# Shaping an antibody Fv to a mixed greasy and charged surface

The site to be bound is a chemical patchwork. Nonpolar target side chains (Ile11, Val27, Phe29, Ala42, Ala45, Ile46) lie among acidic ones (Asp23, Glu25, Glu38, Asp41, Asp49) and two basic ones (Arg48, Arg50). A binder must bury grease against grease without leaving charges unmatched. The target is a DUF6894 family protein from Bradyrhizobium, and the binder is an antibody Fv with two chains, VH and VL. Residues are numbered sequentially along each chain.

Every structure and every binding outcome here is computed; none has been measured in a laboratory.

Target: MTGTNEMLFYIQHPGEVPAEGTDLEGVDFDDVETVLLETADAALAIARDRLEPSTTNVSLEVRSDDGRVGQVTVSVLIERG

Starting Fv: VH: QVQLVQSGAELKKPGSSVKVSCKASGYRIFFMLLNWVKQAPGQGLEWIGRIYAIFGETHYNQDFKDKATLTVDKSTNTAYMELSSLRSEDTAVYYCARTGRSMTDDWGQGTLVTVSS VL: DIQMTQSPSTLSASVGDRVTITCKASENIFLWLSWYQQKPGKAPKLLIYGASKLQTGVPSRFSGSGSGTDFTLTISSLQPDDFATYYCGQDIKGPETFGQGTKVEVK

Computed backbone of the complex, before any changes:
Amino acid sequence: MTGTNEMLFYIQHPGEVPAEGTDLEGVDFDDVETVLLETADAALAIARDRLEPSTTNVSLEVRSDDGRVGQVTVSVLIERG
Amino acid sequence: QVQLVQSGAELKKPGSSVKVSCKASGYRIFFMLLNWVKQAPGQGLEWIGRIYAIFGETHYNQDFKDKATLTVDKSTNTAYMELSSLRSEDTAVYYCARTGRSMTDDWGQGTLVTVSS
Amino acid sequence: DIQMTQSPSTLSASVGDRVTITCKASENIFLWLSWYQQKPGKAPKLLIYGASKLQTGVPSRFSGSGSGTDFTLTISSLQPDDFATYYCGQDIKGPETFGQGTKVEVK
């Protein structure tokens, strides 16, 4: 009954060519803002897990059947004194 | 709110394999950083690996990279750990656990895997 | 790999005692240390994260301190519910590693 507005999104590594390992099943969300915020939440957790002494970067691209929706990037730069 | 429910105890023979499941509720598993941890009888905790389904990556403790395989099934909101070539030292309770922003803070109830002839 | 060394391995205590457990990392882990409580037959439960931050629902008698390589879990006044095994763990650098555990048992 409810949920008729769900859209299908694909979350993948940013790149010039979608490659093997690309999520072909996708995930359903009600709107673009929601999928981008959920992707950002995951990217923050991944970045925290991957912290490096100097630079940590995590990027995820969100696509729909209509093309690129957006990209989430988390960057941490540690500068020593 | 987030709950991780694991599959039941398994009794296995040496040389076989086992696949332990971890079903999530309250959050989509695709967005979780999910860990697996081993605890042999009377022993401490040993990290097996972590899967980032959204990022398409799995990271293993080197001691387990030829033993454990971690996967996620988005459609059933379930993670799996498969242990191959079982030996008696694989007898343990195995936990799945979510890593959040505040470290690992949601654990499954554990699955006892017993390997004996 | 970062080795985590707990002491003592076993501690006998009475209700009301102040209990102190230490954890030493083999290299600098900054503040990325957690403390867990585990009772027999149960999964570990997170008590402290970020070396000193209490997880929601954890009694204030639990506290954590330290940074770098030396960390301490303190129970200010031991309660009957606190007899359990305690683990420290780090996850700043893979593989994640845990201390060997400290069993707090009735004196």

The starting Fv has no reliably modelled placement on the target, so its contacts cannot be stated at first. Each round mutates the parent sequence, the best design so far.

## CDR-H1 and the tip of CDR-H3

The first round combines VH Tyr27→Lys + VH Phe31→Val + VH Arg101→Tyr. The first two residues are in CDR-H1, the third in CDR-H3, and what the old side chains touch is unknown. The trio is predicted to bind about as tightly as the parent sequence, which is kept. In the new model, Lys27 lies against target Glu38 and forms a salt bridge with Asp41, Val31 meets Phe29, and Tyr101 meets Leu44. These contacts do not explain the lack of gain.

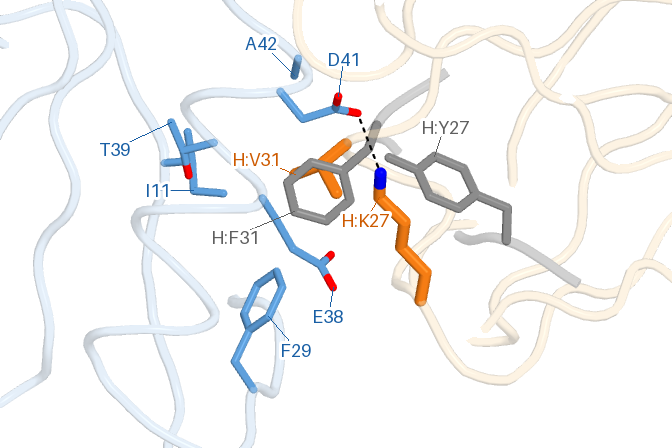
VH Phe31→Val and Tyr27→Lys, with old side chains in gray, new ones in orange and target residues including Phe29, Glu38 and Asp41 in blue. Each close-up shows one of several predicted models, with close polar atoms joined by dashes; only those that persist from model to model count as bonds in the text.

Next comes VH Phe31→Leu alone, again with no dependable view of the old contacts. It is computed to be neutral, and the parent sequence stands. Leu31 has no dependable placement either, so the model offers no explanation.

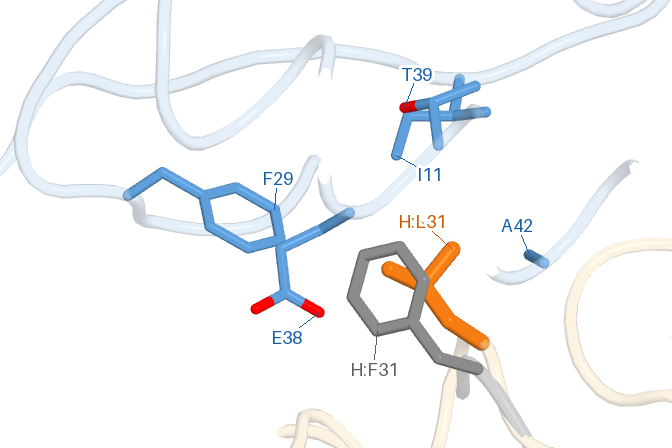
VH Phe31→Leu near target Ile11, Phe29, Glu38, Thr39 and Ala42.

## The CDR-H2 loop and its neighbors

VH Phe55→Val changes a CDR-H2 residue whose starting contacts are also unresolved. This single mutation is computed to be favorable, and Val55 enters the parent sequence. It now rests against target Ile46; a compact nonpolar side chain probably suits that nonpolar neighbor.

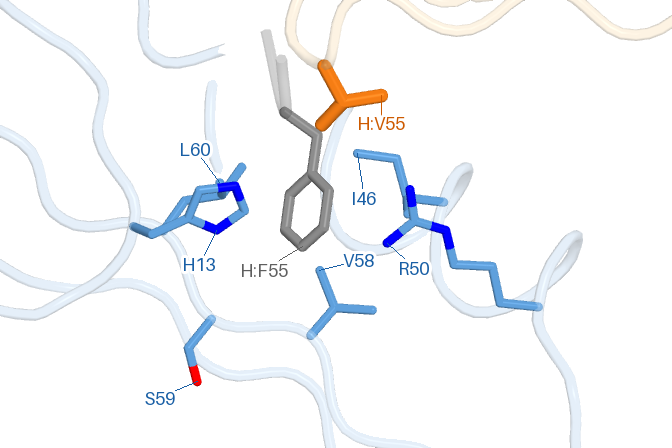
VH Phe55→Val near target Ile46, Arg50 and Leu60.

The following round joins VH Arg28→Thr + VH Tyr52→His + VL Trp32→Tyr. In the parent, the Arg28 side chain hydrogen-bonds to the backbone of target Asp28 and lies on Phe29. Tyr52 touches Ile46 and Asp49, with a hydrogen bond to Asp49, while VL Trp32 has no lasting contact. Together the mutations are predicted to bind far more tightly, and all three are carried forward. Thr28 now meets Val27, His52 touches Ala45 and Ile46 while keeping a hydrogen bond to Asp49, and VL Tyr32 covers Arg48. Nearby, VH Arg101 gains a salt bridge with Asp49, Glu57 reaches Arg50 and His59 reaches Asp49, though Leu33 loses its hold on Ala45. The gain belongs to the group; no single mutation can claim it.

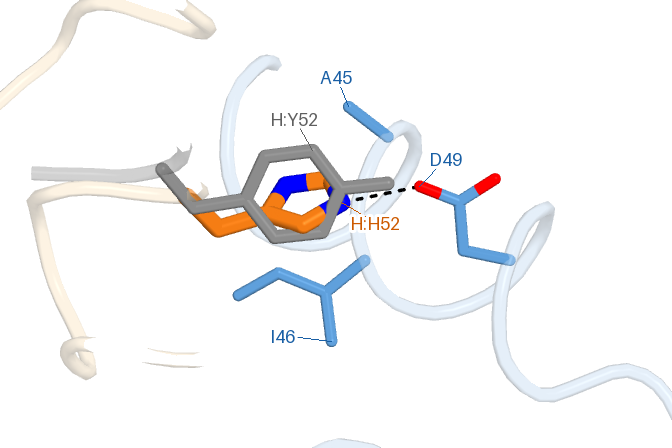
VH Tyr52→His beside target Ala45, Ile46 and Asp49.

Now VH Leu33→Tyr + VH His59→Gly. Leu33 only grazes target Ala45, whereas His59 rests against Asp49. The pair is predicted to bind far more weakly, so the parent sequence stays. Tyr33 merely brushes Asp49 and Gly59 touches nothing lasting. VH Arg50 and His52 close in on Asp49, but Glu57 loses its packing against target Arg50. Glycine has no side chain to replace the lost histidine contact, which may contribute, though the two effects are not separated.

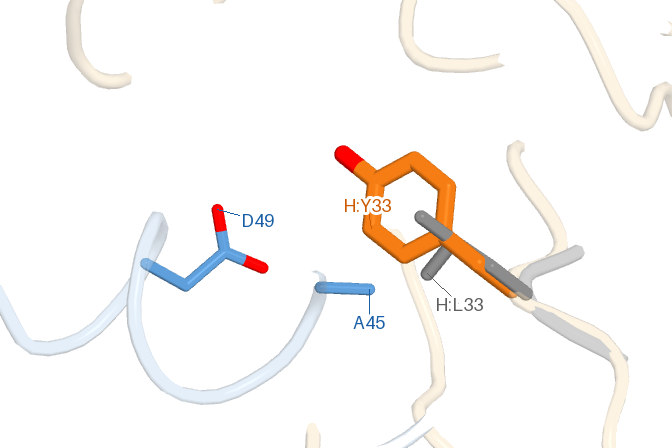
VH Leu33→Tyr near target Ala45 and Asp49.

VH Ile54→Phe + VH Glu57→Val also alters CDR-H2. Ile54 nestles against target Ile11 and Ala42; Glu57 covers Arg50 and forms a salt bridge with it. The double mutation is computed to be strongly unfavorable and is set aside. Neither new side chain can be placed reliably. Valine cannot make the salt bridge that glutamate made, a likely part of the cost, but the share due to Phe54 is unknown.

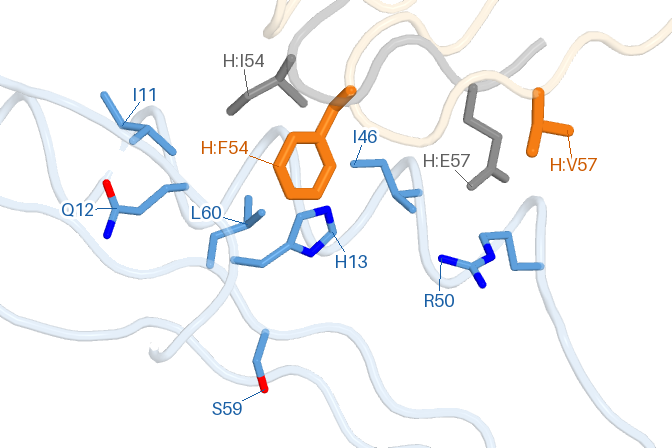
VH Ile54→Phe and Glu57→Val near target Ile11, Ile46 and Arg50.

## CDR-H1 and CDR-L3

VH Phe30→Trp + VL Asp91→Tyr touches both chains. Phe30 contacts target Ile11, Asp23 and Val27. VL Asp91 forms a salt bridge with Arg48, and its backbone hydrogen-bonds to the same residue. The pair is predicted to bind about as tightly as the parent sequence, which remains in place. Trp30 keeps all three contacts, plausibly because it too is a large aromatic. Tyr91 keeps the backbone hydrogen bond but not the salt bridge, and VL Tyr32 moves off Arg48.

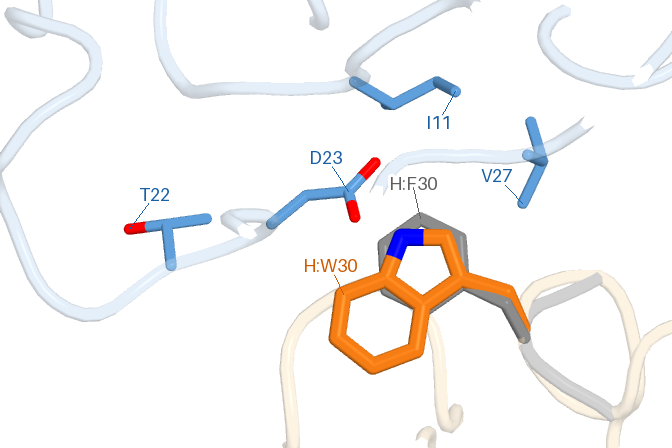
VH Phe30→Trp near target Ile11, Asp23 and Val27.

VL Gly94→Leu then tests a CDR-L3 position that makes no lasting contact. The computed effect is negligible, and glycine is retained. Leu94 just reaches target Asp49, an acidic residue that offers a nonpolar side chain little. Elsewhere, VH Arg101 trades its salt bridge with Asp49 for one with Asp41 and leaves Arg48, while VH Tyr27 gains Phe29 and His52 packs against Asp49.

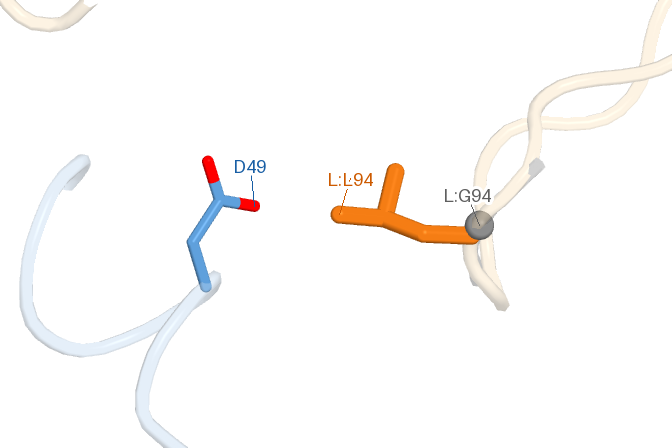
VL Gly94→Leu beside target Asp49.

## The CDR-H1 loop

VH Tyr27→Asp replaces a residue that lies against target Glu38 and hydrogen-bonds to it. Binding is predicted to be essentially unchanged, and tyrosine stays. Asp27 has no lasting contact, perhaps because its negative charge is unwelcome near Glu38. VH Phe30 gains Gly26 and Ile54 gains Thr39, but Val55 leaves Ile46, Glu57 no longer packs against Arg50, VL Asp91 loses its salt bridge with Arg48, and VH Asp73 comes close to the like-charged Glu25. Why these losses cost nothing overall is not clear from the contacts.

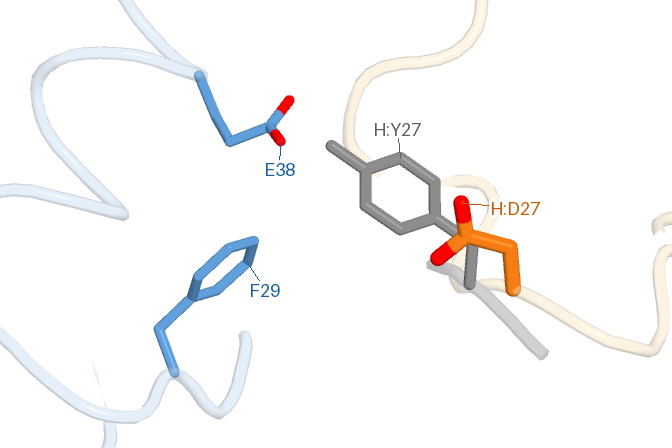
VH Tyr27→Asp near target Phe29 and Glu38.

One position earlier, VH Gly26→Thr alters a residue without lasting target contact. It is computed to make no real difference, so the parent sequence is unchanged. Thr26 has no lasting contact either, which fits the flat result.

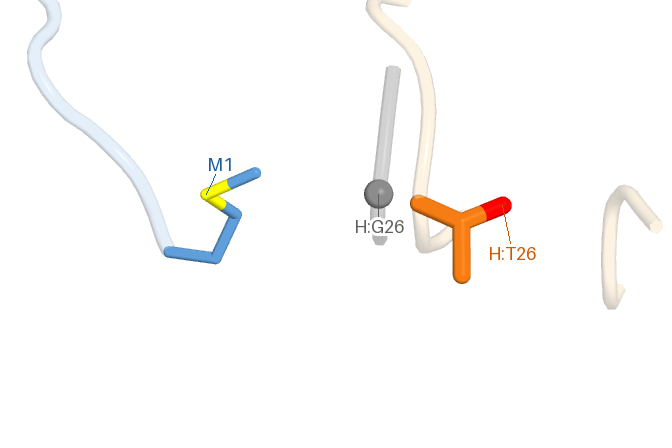
VH Gly26→Thr near target Met1.

VH Phe31→Leu returns, now in a parent whose contacts are visible: Phe31 touches target Ile11, Val27, Phe29, Glu38 and Thr39. Again it is predicted to bind about equally well, and phenylalanine remains. Leu31 keeps Ile11, Phe29 and Glu38 but loses the other two, and VH Ile54 slips away from Ala42. Leucine is also nonpolar, which probably preserves enough of the contact.

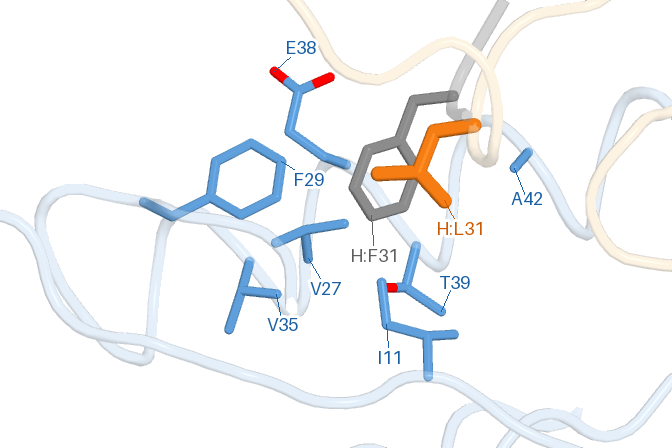
VH Phe31→Leu near target Ile11, Val27, Phe29, Glu38 and Thr39.

## CDR-H3 and the residues around it

VH Gly26→Ile + VH Arg50→Tyr + VH Arg101→Asn spans all three heavy-chain loops. Gly26 has no lasting contact. Arg50 forms a salt bridge with target Asp49; so does Arg101, which also lies against Arg48 with like charges close together. The trio is predicted to bind far more weakly and is dropped. None of the new side chains has a trustworthy placement. Removing two positive charges that face Asp49 is a reasonable suspect, but the mutations are not separated.

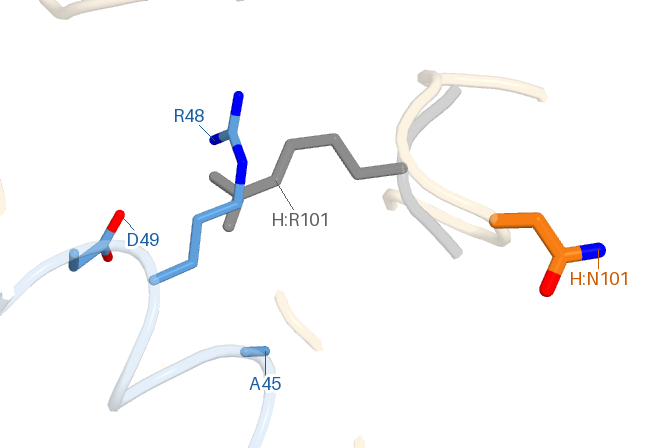
VH Arg101→Asn near target Ala45, Arg48 and Asp49.

VH Phe30→Gln + VH Ala53→Pro + VL Glu96→Asp follows. Phe30 touches target Ile11, Asp23 and Val27; the other two residues have no lasting contact. The set is computed to be neutral, leaving the parent sequence as it was. The Gln30 side chain hydrogen-bonds to the backbone of Glu25 and still meets Val27, so a polar contact may offset the lost nonpolar one. Pro53 and VL Asp96 remain without contacts, and VH Phe31 gains Ala42.

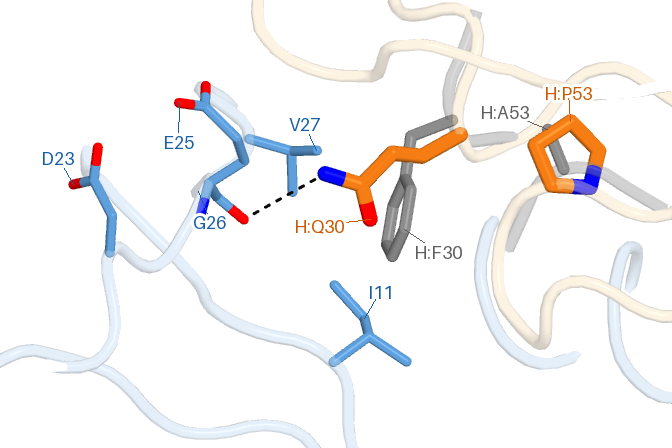
VH Phe30→Gln and Ala53→Pro near target Ile11, Asp23, Glu25 and Val27.

VH Gly100→His + VL Lys93→Arg changes two residues that make no lasting contact. The pair is computed to be favorable, and both mutations join the parent sequence. His100 lies against target Glu38 and hydrogen-bonds to it, while VL Arg93 still touches nothing lasting. VH Arg101 leaves Arg48 and Asp49, forming a salt bridge with Glu38 and a backbone hydrogen bond to Asp41; Tyr27 gains Phe29. A polar histidine beside an acid is a plausible source of the gain, though the pair was tested only together.

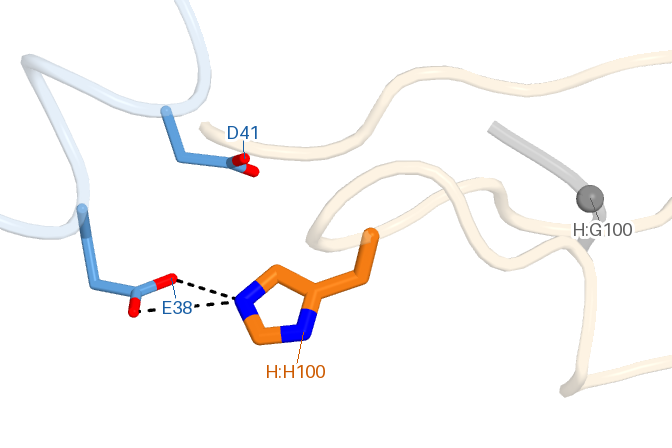
VH Gly100→His near target Glu38 and Asp41, with the old binder laid onto the new pose.

## Where both chains meet the target

VH Phe31→Asp + VL Tyr32→Gln revisits two contact residues. Phe31 touches target Ile11, Val27, Phe29, Glu38 and Thr39, and VL Tyr32 covers Arg48. The pair is predicted to bind more weakly, and the parent sequence stands. Asp31 sits near Glu38, and VL Gln32 only skims Arg48. VH Phe30 gains Phe29, but Tyr27 loses Phe29 and its hydrogen bond to Glu38, and Ile54 leaves Ala42. Placing a negative charge among nonpolar residues and near an acid probably hurts, although Gln32 may share the blame.

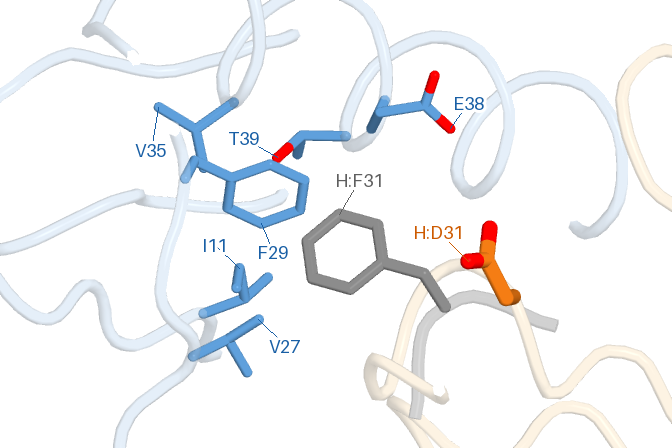
VH Phe31→Asp near target Ile11, Val27, Phe29 and Glu38.

VH Phe31→Pro + VH Leu33→His + VH Glu57→Asp starts from the same Phe31 contacts, with Leu33 grazing target Ala45 and Glu57 packed against Arg50 in a salt bridge. This combination is computed to be strongly unfavorable and goes no further. The whole binding pose shifts. Pro31 only skims Ala42, His33 rests on Ala45, and Asp57 keeps the salt bridge but not the packing. VH Ile54 trades Ala42 for Leu60, and Tyr27 loses its hydrogen bond to Glu38. The smaller Pro31 probably covers less of the nonpolar surface, but the shares cannot be divided.

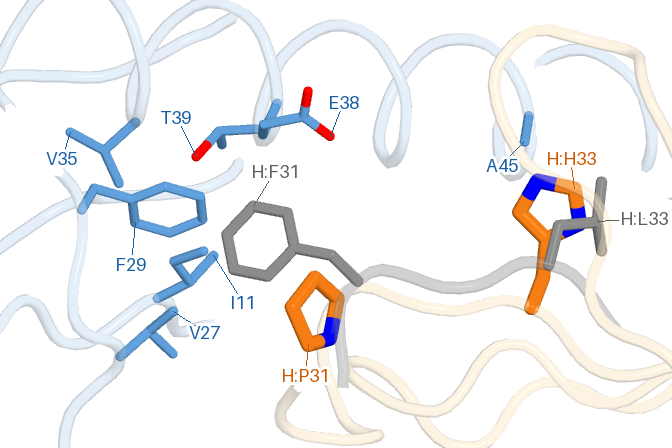
VH Phe31→Pro and Leu33→His near target Ile11, Phe29, Glu38 and Ala45.

VL Leu31→Ser + VL Ile92→Phe + VL Gly94→Leu stays within the light chain. Only Ile92 has a lasting contact, a backbone hydrogen bond to target Arg48. The trio is predicted to bind about as tightly as before, and the parent sequence is kept. Phe92 retains that bond, as expected when the backbone makes it; Ser31 has no lasting contact, and Leu94 just reaches Asp49. VH Val55 loses Ile46 and His100 loses Glu38, yet the contacts do not show why the result is flat.

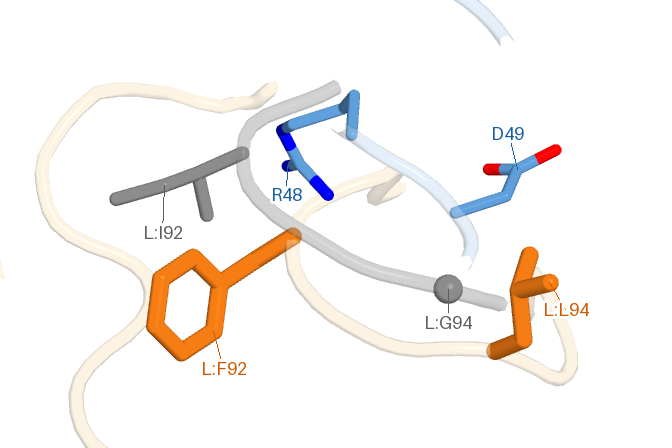
VL Ile92→Phe and Gly94→Leu near target Arg48 and Asp49.

VH Arg50→His + VH Glu57→Leu + VH His100→Asp alters three contact residues. Arg50 forms a salt bridge with target Asp49, Glu57 packs against Arg50 and pairs with its charge, and His100 packs against Glu38 and hydrogen-bonds to it. Together the mutations are predicted to bind far more weakly, and the parent sequence survives. His50 hydrogen-bonds to Asp49, Leu57 only grazes Ile46 and Arg50, and Asp100 sits near the like-charged Asp41. VH Ile54 gains Thr39, while Tyr27 loses Phe29, Phe31 loses Ile11 and Val55 loses Ile46. Disrupted charge pairing is the likeliest common thread, without a verdict on any one mutation.

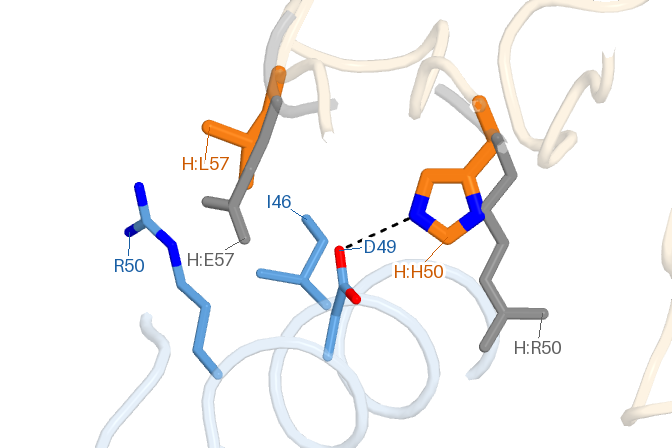
VH Glu57→Leu and Arg50→His near target Ile46, Asp49 and Arg50.

## The complete interface

The best design is the parent sequence that stands after this round. It carries VH Arg28→Thr, Tyr52→His, Phe55→Val and Gly100→His, plus VL Trp32→Tyr and Lys93→Arg. It is predicted to bind far more tightly than the starting Fv, with moderate confidence in its modelled interface.

Final Fv: VH: QVQLVQSGAELKKPGSSVKVSCKASGYTIFFMLLNWVKQAPGQGLEWIGRIHAIVGETHYNQDFKDKATLTVDKSTNTAYMELSSLRSEDTAVYYCARTHRSMTDDWGQGTLVTVSS VL: DIQMTQSPSTLSASVGDRVTITCKASENIFLYLSWYQQKPGKAPKLLIYGASKLQTGVPSRFSGSGSGTDFTLTISSLQPDDFATYYCGQDIRGPETFGQGTKVEVK

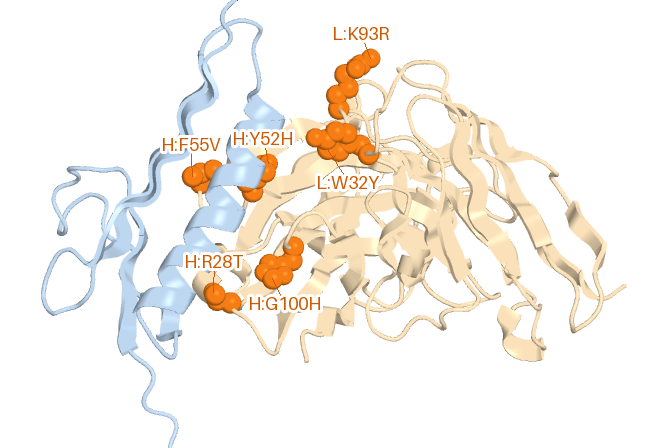
The whole final complex, with the target in pale blue, the binder in pale orange and the side chains that differ from the start as orange spheres.

## What this target wants from a binder

The predictions favor a nonpolar core from VH. Position 31 accepts phenylalanine or leucine; aspartate and proline appear only in weaker combinations. Position 55 favors valine over phenylalanine, the clearest single-residue lesson. Ile54 fits against target Ile11 and Ala42, and its one replacement, phenylalanine, fared badly alongside a change at 57.

Around that core, charges should be matched. Keep VH Arg50 facing Asp49, and VH Glu57 facing target Arg50: every combination replacing either is predicted to be far weaker, even with aspartate at 57. VH Arg101 can pair with Glu38 and Asp41, and framework Lys74 with Asp23. Histidine suits VH 52, beside Asp49, and VH 100, beside Glu38, though each arrived with other mutations. VH His59, against Asp49, also seems worth keeping.

VH 27 and 30 are more forgiving, as is VL 91, where the backbone supplies a hydrogen bond to Arg48. VL Tyr32 covers Arg48 and looks preferable to glutamine, with the same doubt about shared credit. Filling VL 94 with leucine brings no predicted benefit.

Above all, avoid breaking several charge pairs at once, and avoid acidic side chains at VH 31 and 100, close to the target's own acids.